# Designing a nanobody against a Burkholderia ANTAR domain-containing response regulator

Target sequence: MILAVRPDLLHLSIPWLEDDARPPLIAVTTYESPTILELMLRIDAQSAVTTPVRSFGLLSAMALACHQSRRHDEYRRRIAQLEQRVMSARTLQEAKTLLMQHNAISEEEAYQQIRSQAMERRISINQLAEQIMHAHALLKR

Starting nanobody, numbered sequentially along the chain: EVQLVESGGGLVQTGDSLRLSCAASGSISSFAAMAWFRQAPGKQRELVARVFGESNTAYADFAKVRFTISRDTAKQTVYLQMSSLRPEDTAVYYCAVFELLDAYWGQGTQVTVSS

Structure prediction before any mutation:
């Protein structure tokens, strides 16, 4: 997406500009002022070019915007994967603690019981832990 | 499905020994916990002892010295060896198997200890 950045943009609220799903933004400006630079940073522009637009200037800005966008998407995917692993680890720990209390067994014994049943049911340990916690929550109502 | 049958109960005198057996029909995972509980008339059912795997045991405080739980995995049988029996040990003794949130119970066997 290519957006002309002018001083009058300071007075506008543009909700779609803050949308995480928006395409990479390339700012275009004829103004060289601290106010315009601050505005470009505030709208989180991926790259910028000045007018008159030269072919290499635009090509370079597009390449940098795409590179930065791909790197940002990679970091977002890695963060989501780590968050999922943390949540799965919490659920497994909760299921072990529940079985330790319910069956008067150790943490290792609870883990082995979950692992054995997950293999028999041909599902992952984390999936079974989720099923255990869901079943327990239904009993509490 | 697992069915449990207790045996070995009966009437004994104070100071006697008694061995309870619990035979399982059906398949029991080696990672199931097997346990003995007891319930005296008018009292709540209480844990006596449990075994996990082949030899990992735990006991209630009253049972630690006088009672021994053991498991024969090949026979799918759990035993409770009771020694130095007292009148307060009079109860129905139940075998139980726990795996995840599932619990299976036997019908119970009466143990009566006379003065």
């Amino acid at each position: 997406m290519i957006l002309a950045v002018r001083p009058d943009l300071l007075h506008l609220s543009i909700p779609w500009l803050e949308d995480d799903a928006r395409p990479p933004l390339i700012a275009v400006t004829t103004y060289e002022s601290p106010t315009i630079l601050e505005l470009m940073l505030r709208i989180d522009a991926q790259s910028a070019v000045t007018t008159p637009v030269r072919s290499f200037g635009l090509l370079s800005a597009m390449a940098l915007a795409c590179h930065q966008s791909r790197r940002h998407d990679e970091y977002r995917r890695r963060i989501a994967q780590l968050e999922q692993r943390v949540m799965s680890a919490r659920t497994l720990q909760e299921a072990k603690t529940l079985l330790m209390q319910h069956n008067a067994i150790s943490e290792e014994e609870a883990y082995q019981q979950i692992r054995s049943q997950a293999m028999e049911r041909r599902i992952s340990i984390n999936q079974l832990a989720e099923q255990i916690m869901h079943a327990h929550a239904l009993l509490k109502r | 499905e697992v069915q449990l049958v207790e045996s070995g109960g009966g009437l004994v005198q104070t100071g006697d020994s008694l061995r309870l057996s619990c035979a399982a029909s059906g398949s029991i995972s080696s990672f199931a916990a097997m346990a003995w509980f007891r319930q005296a008339p008018g009292k709540q059912r209480e844990l006596v002892a449990r075994v996990f795997g082949e030899s990992n045991t735990a006991y209630a405080d009253f049972a630690k010295v006088r009672f021994t739980i053991s498991r024969d995995t090949a026979k799918q049988t759990v035993y409770l060896q009771m020694s130095s029996l007292r009148p307060e040990d009079t109860a129905v003794y139940y075998c139980a198997v726990f795996e995840l949130l599932d619990a299976y119970w036997g019908q119970g066997t009466q143990v009566t200890v006379s003065s």

None of these binders has been made or tested, and every structure and binding effect is a computed prediction.

## Step 1

Q: The binder's S29 grazes target S116, and its E99 hydrogen-bonds to Q117. Its L100 nestles among target Q113, I114, Q117, L128 and I132. Suppose S29→R + E99→K + L100→F were introduced. What would happen to predicted binding?

A: It would probably weaken, so the starting design stays. No reliable binding pose emerges. Phenylalanine may crowd the leucine's pocket, but the two new positive charges could also be responsible.

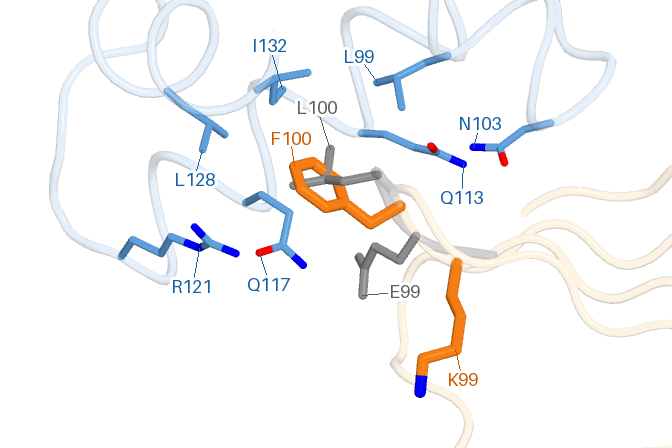
L100→F and E99→K near target Q113, Q117, L128 and I132, with old side chains gray, new ones orange and target residues blue. These views use one predicted model apiece and draw its polar contacts as dashes; the text counts only contacts that most of the models share.

## Step 2

Q: In the binder's CDR1, F31 rests on target Q112 and S116, while A33 only brushes I105 and Q113. In CDR3, E99 hydrogen-bonds to target Q117. Would F31→T + A33→I + E99→I be a gain or a loss?

A: A predicted gain, and all three replacements are carried forward. T31 keeps the backbone hydrogen bond to target Q113 and adds one to S116. I33 reaches target N103 and I105, plausibly filling space that alanine leaves empty. I99 still lies against Q117, without the hydrogen bond. This step alone cannot divide the credit.

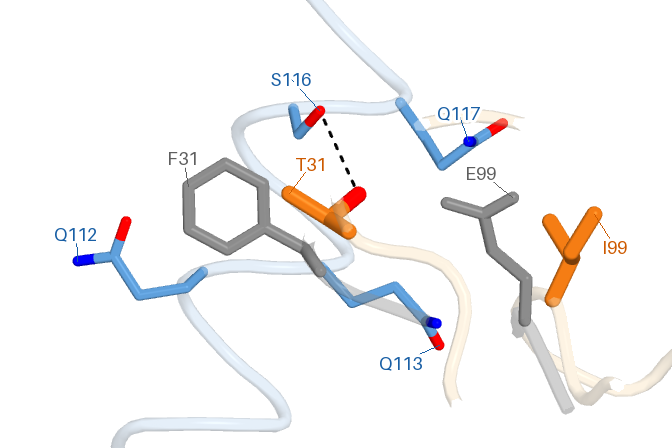
F31→T and E99→I beside target Q112, Q113, S116 and Q117.

## Step 3

Q: The binder's A32 scarcely meets target Q113, while its F52, in CDR2, leans on E109, Q112 and Q113. Claim: the A32→V + F52→Y variant and the best design so far bind about equally. True or false?

A: False; the variant is predicted to bind far worse and is dropped. It cannot be placed on the target with confidence. The branched valine might distort CDR1, or the tyrosine hydroxyl might lack room.

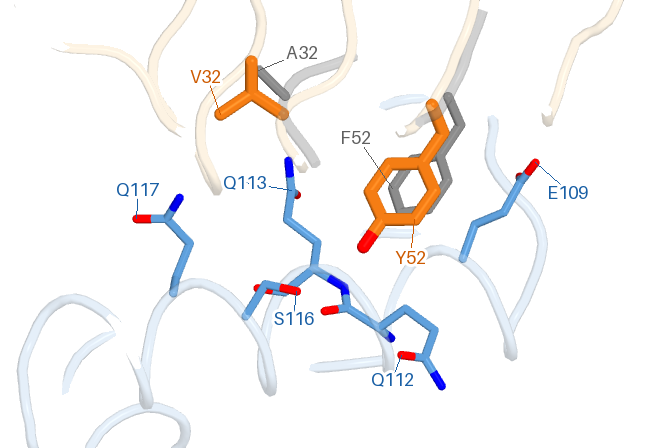
F52→Y and A32→V near target E109, Q112 and Q113.

## Step 4

Q: The binder's I33 touches target N103 and I105, and its I99 touches Q117. Its L101 covers a largely hydrophobic patch of target L98, L99, H102, I132, A135 and H136. Does I33→V + I99→P + L101→Q enhance binding?

A: No, it sharply reduces predicted binding, and we discard it. With no dependable pose, the cause is open. Glutamine would bring a polar amide onto that oily patch, proline could constrain CDR3, and valine shortens the reach of position 33.

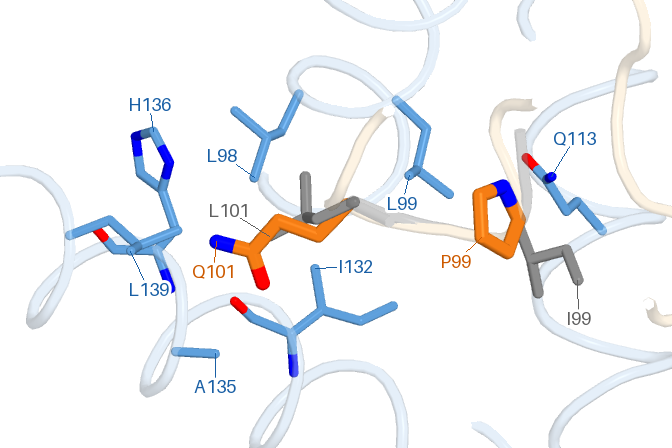
L101→Q and I99→P with target L98, L99, Q113, I132 and H136.

## Step 5

Q: The binder's F98 sits against target N103, and its backbone hydrogen-bonds to Q113. Its L101 occupies the hydrophobic patch. What's the verdict on F98→L + L101→R?

A: Unfavourable, with weaker predicted binding, so neither is kept. L98 preserves the phenylalanine's contacts, but R101 retains only target I132. A new hydrogen bond from binder R50 to the backbone of target A104 does not compensate. The likely cost is exchanging a well-fitted leucine for a charged group, though that replacement is not tested alone.

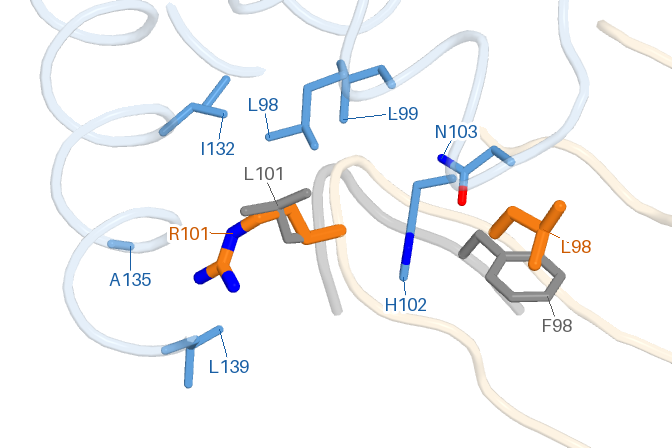
L101→R and F98→L among target L98, L99, H102, N103 and I132.

## Step 6

Q: The binder's S29 skims target S116, Q117 and E120, and its I99 rests on Q117. Quick check on S29→R + I99→H: gain, loss, or wash?

A: A large predicted loss, and the best design so far stands. Arginine near target E120 sounds attractive, yet no credible pose appears. It may be too long for this spot, or histidine may suit position 99 poorly.

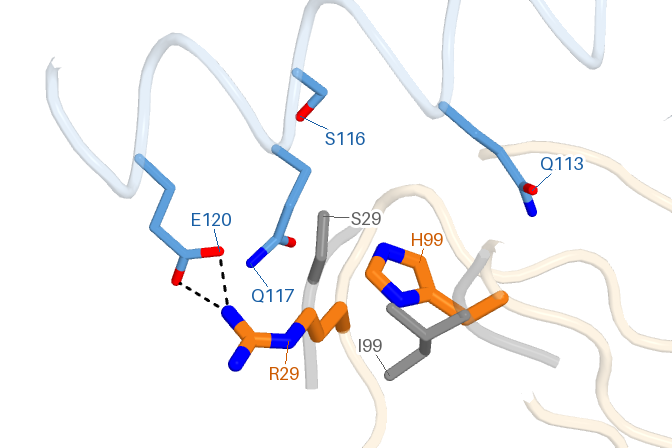
S29→R and I99→H near target Q113, S116, Q117 and E120.

## Step 7

Q: The binder's T31 hydrogen-bonds to target S116 and Q113, its I33 meets N103 and I105, and its F52 lies across E109, Q112 and Q113. Suppose we introduce T31→I + I33→L + F52→Y. What happens?

A: Binding is expected to weaken greatly, and the variant is set aside. Its position on the target is uncertain. Tyrosine at 52 also features in step 3, which makes it a suspect, but both times it comes with other replacements.

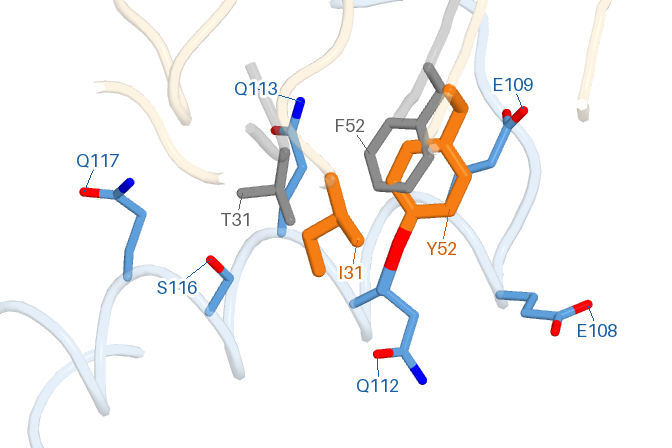
F52→Y and T31→I beside target E109, Q112, Q113 and S116.

## Step 8

Q: The binder's S29 lies at the fringe, near target E120. Its L100 fills the pocket by target I114, L128 and I132, and its L101 covers the adjoining patch. Would S29→K + L100→A + L101→I be a gain or a loss?

A: A heavy predicted loss, with no convincing pose, so nothing is kept. Alanine would leave much of the pocket empty, and isoleucine branches closer to the backbone than leucine does. Either could spoil the fit, and the lysine may contribute too.

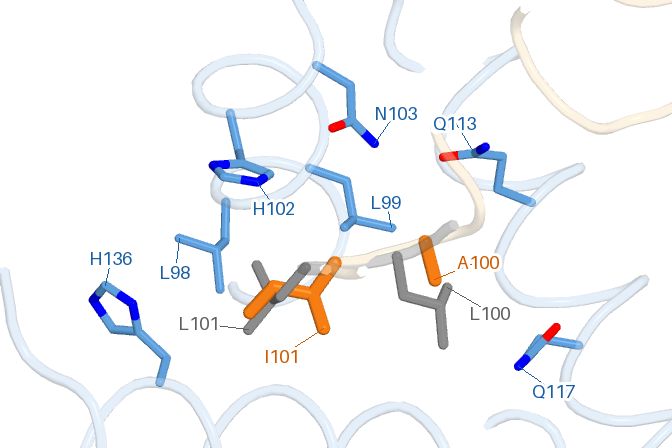
L100→A and L101→I among target L98, L99, H102, Q113 and Q117.

## Step 9

Q: The binder's T31 hydrogen-bonds to target S116 and, through its backbone, to Q113. Claim: T31→F binds about as well as the best design so far. True or false?

A: True, the two are predicted to bind about equally, and T31 stays. Phenylalanine gives up the S116 hydrogen bond but lies against target Q112 and S116, apparently an even trade. The backbone bond survives. This suggests that the gain in step 2 comes from A33→I, E99→I or both.

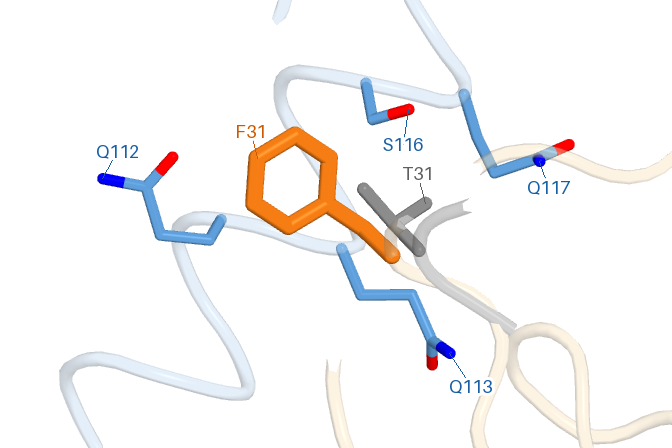
T31→F against target Q112, Q113, S116 and Q117.

## Step 10

Q: The ring of the binder's F52 spans target E109, Q112 and Q113. Does F52→L enhance binding?

A: No, it reduces predicted binding and is not adopted. Leucine keeps only the E109 contact, although binder R50 gains a hydrogen bond to the backbone of target A104. It seems to surrender the ring's coverage of the helix without finding another surface.

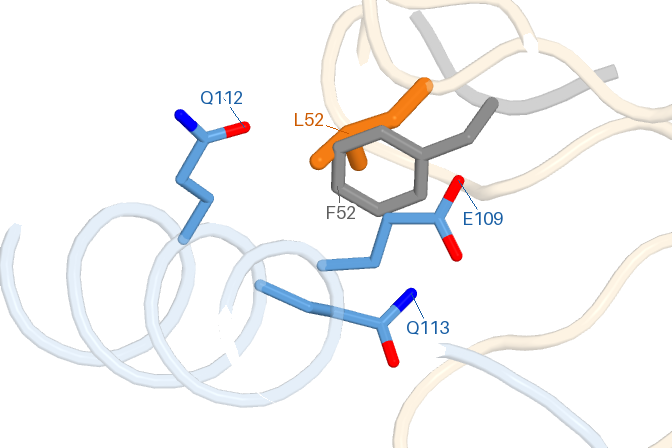
F52→L beside target E109, Q112 and Q113.

## Step 11

Q: Again we start from the binder's F52, resting on target E109, Q112 and Q113. What's the verdict on F52→V?

A: Favourable: predicted binding improves, and V52 is carried forward. Valine touches target E109 and also I105. Binder R50 loses its salt bridge to E109 and bonds to the A104 backbone, while binder T31 loses its S116 hydrogen bond and meets Q112. Leucine also brings the A104 bond, so that is unlikely to be the explanation. More plausibly, valine's compact, branched shape lets it settle against hydrophobic I105, which leucine misses.

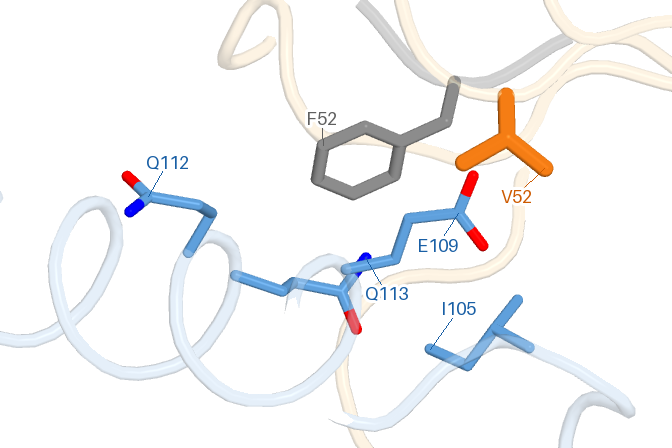
F52→V near target I105, E109, Q112 and Q113.

## Step 12

Q: The binder's N56, in CDR2, hydrogen-bonds to target E109. Is N56→S a gain, a loss, or a wash?

A: A predicted wash, so N56 remains. Serine also hydrogen-bonds to E109, suggesting that either small donor can serve this carboxylate.

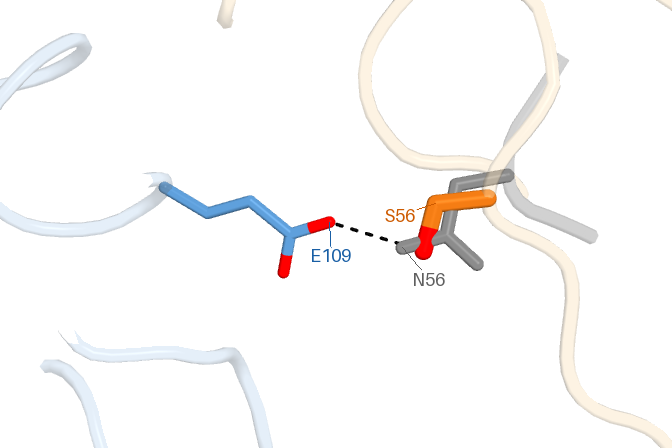
N56→S next to target E109.

## Step 13

Q: The binder's R50 hydrogen-bonds to the backbone of target N103 and A104. Its L100 reaches into the pocket lined by target L99, I114, L128 and I132. If R50→G + L100→V were introduced, what would happen?

A: Binding would likely weaken severely, and the pair is rejected. No trustworthy pose is found. Glycine has no side chain to make arginine's bonds, and valine is probably too short for the pocket. We cannot separate the two effects.

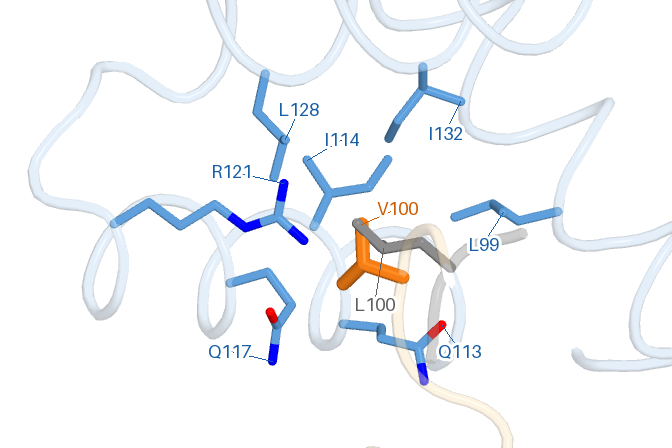
L100→V, with the variant laid onto the earlier design's pose, near target L99, I114, L128 and I132.

## Step 14

Q: The binder's V52 touches target I105 and E109, and its I99 lies against Q117. Would V52→F + I99→E, which restores two starting residues, be a gain or a loss?

A: A large predicted loss with no reliable pose, so V52 and I99 stay. This variant differs from the step 2 design only by glutamate at 99, which suggests that isoleucine matters there. The starting design accommodates E99, however, so its effect seems to depend on neighbouring residues.

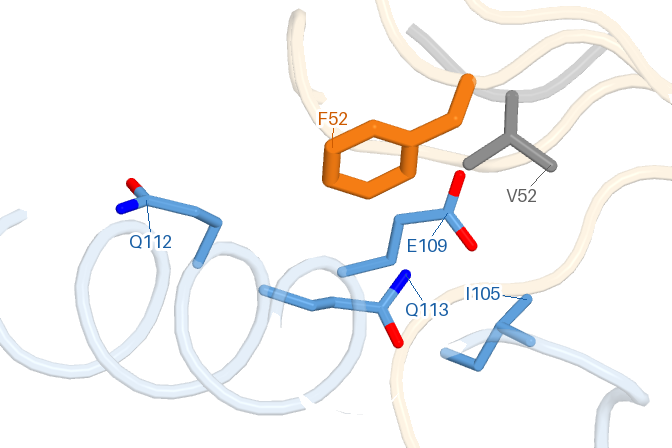
V52→F beside target I105, E109, Q112 and Q113.

## Step 15

Q: In CDR1, the binder's S27 just reaches target E120, and its S29 now hydrogen-bonds to S116. Claim: S27→R + S29→T leaves binding about the same. True or false?

A: False; the variant is predicted to bind better, and both replacements are kept. R27 lies along target E120 and forms a salt bridge with it. T29 rests on S116 and hydrogen-bonds to Q117, while binder T31 regains its bond to S116. Charge pairing and a snugger small polar residue may both help, but neither is isolated.

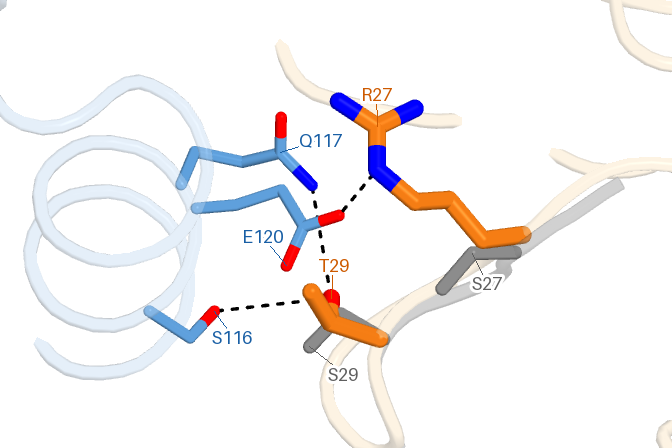
S29→T and S27→R along target S116, Q117 and E120.

## Step 16

Q: The binder's R27 forms a salt bridge with target E120, and its N56 hydrogen-bonds to E109. Does R27→K + N56→F enhance binding?

A: No, predicted binding falls, and the best design so far is unchanged. K27 and F56 make only glancing contact with their glutamates. Binder R50 returns to a salt bridge with target E109 but loses its bonds to the N103 and A104 backbone, and binder V52 leaves I105. Lysine may lack arginine's reach, and phenylalanine has no side-chain hydrogen-bond donor, so either could be responsible.

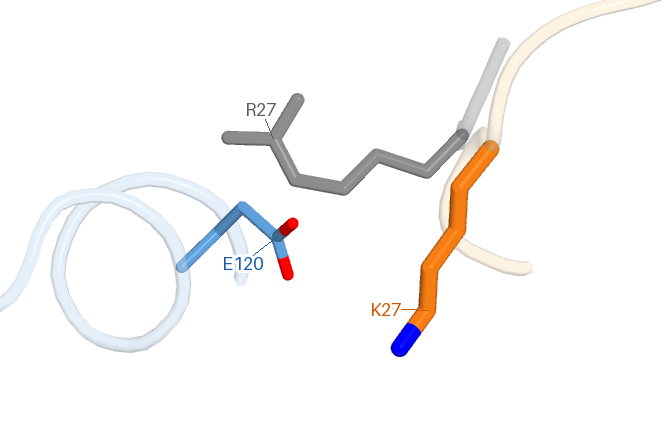
R27→K beside target E120.

## What this target wants from a binder

The best design overall, from step 15, carries S27→R + S29→T + F31→T + A33→I + F52→V + E99→I: EVQLVESGGGLVQTGDSLRLSCAASGRITSTAIMAWFRQAPGKQRELVARVVGESNTAYADFAKVRFTISRDTAKQTVYLQMSSLRPEDTAVYYCAVFILLDAYWGQGTQVTVSS

It is predicted to bind far better than the starting design, with moderate confidence in the modelled interface.

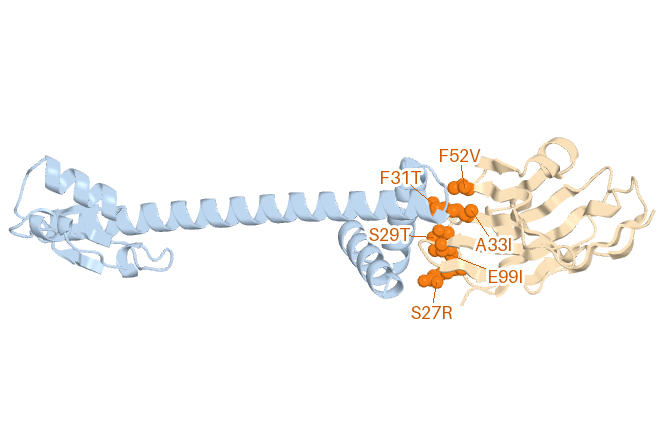
The whole final complex, with the target pale blue, the binder pale orange and side chains that differ from the start as orange spheres.

The predictions favour leucines at binder positions 100 and 101, covering the hydrophobic surface formed by target L98, L99, I114, L128 and I132. The backbones of binder residues 31, 98 and 100 hydrogen-bond to target Q113. Branched hydrophobic residues appear to suit the surroundings, with binder I33 and V52 against target I105, and binder I99 against Q117.

Around this core, they favour arginine at binder position 27 for target E120, threonine at 29 for S116 and Q117, and arginine at 50 for the N103 and A104 backbone. Binder position 56 accepts asparagine or serine as a donor to target E109, and position 31 accepts threonine or phenylalanine.

They argue against leucine at binder position 52. They also discourage tyrosine there, long positive side chains at 29, and replacing L100 or L101, though those warnings rest on variants carrying several replacements at once.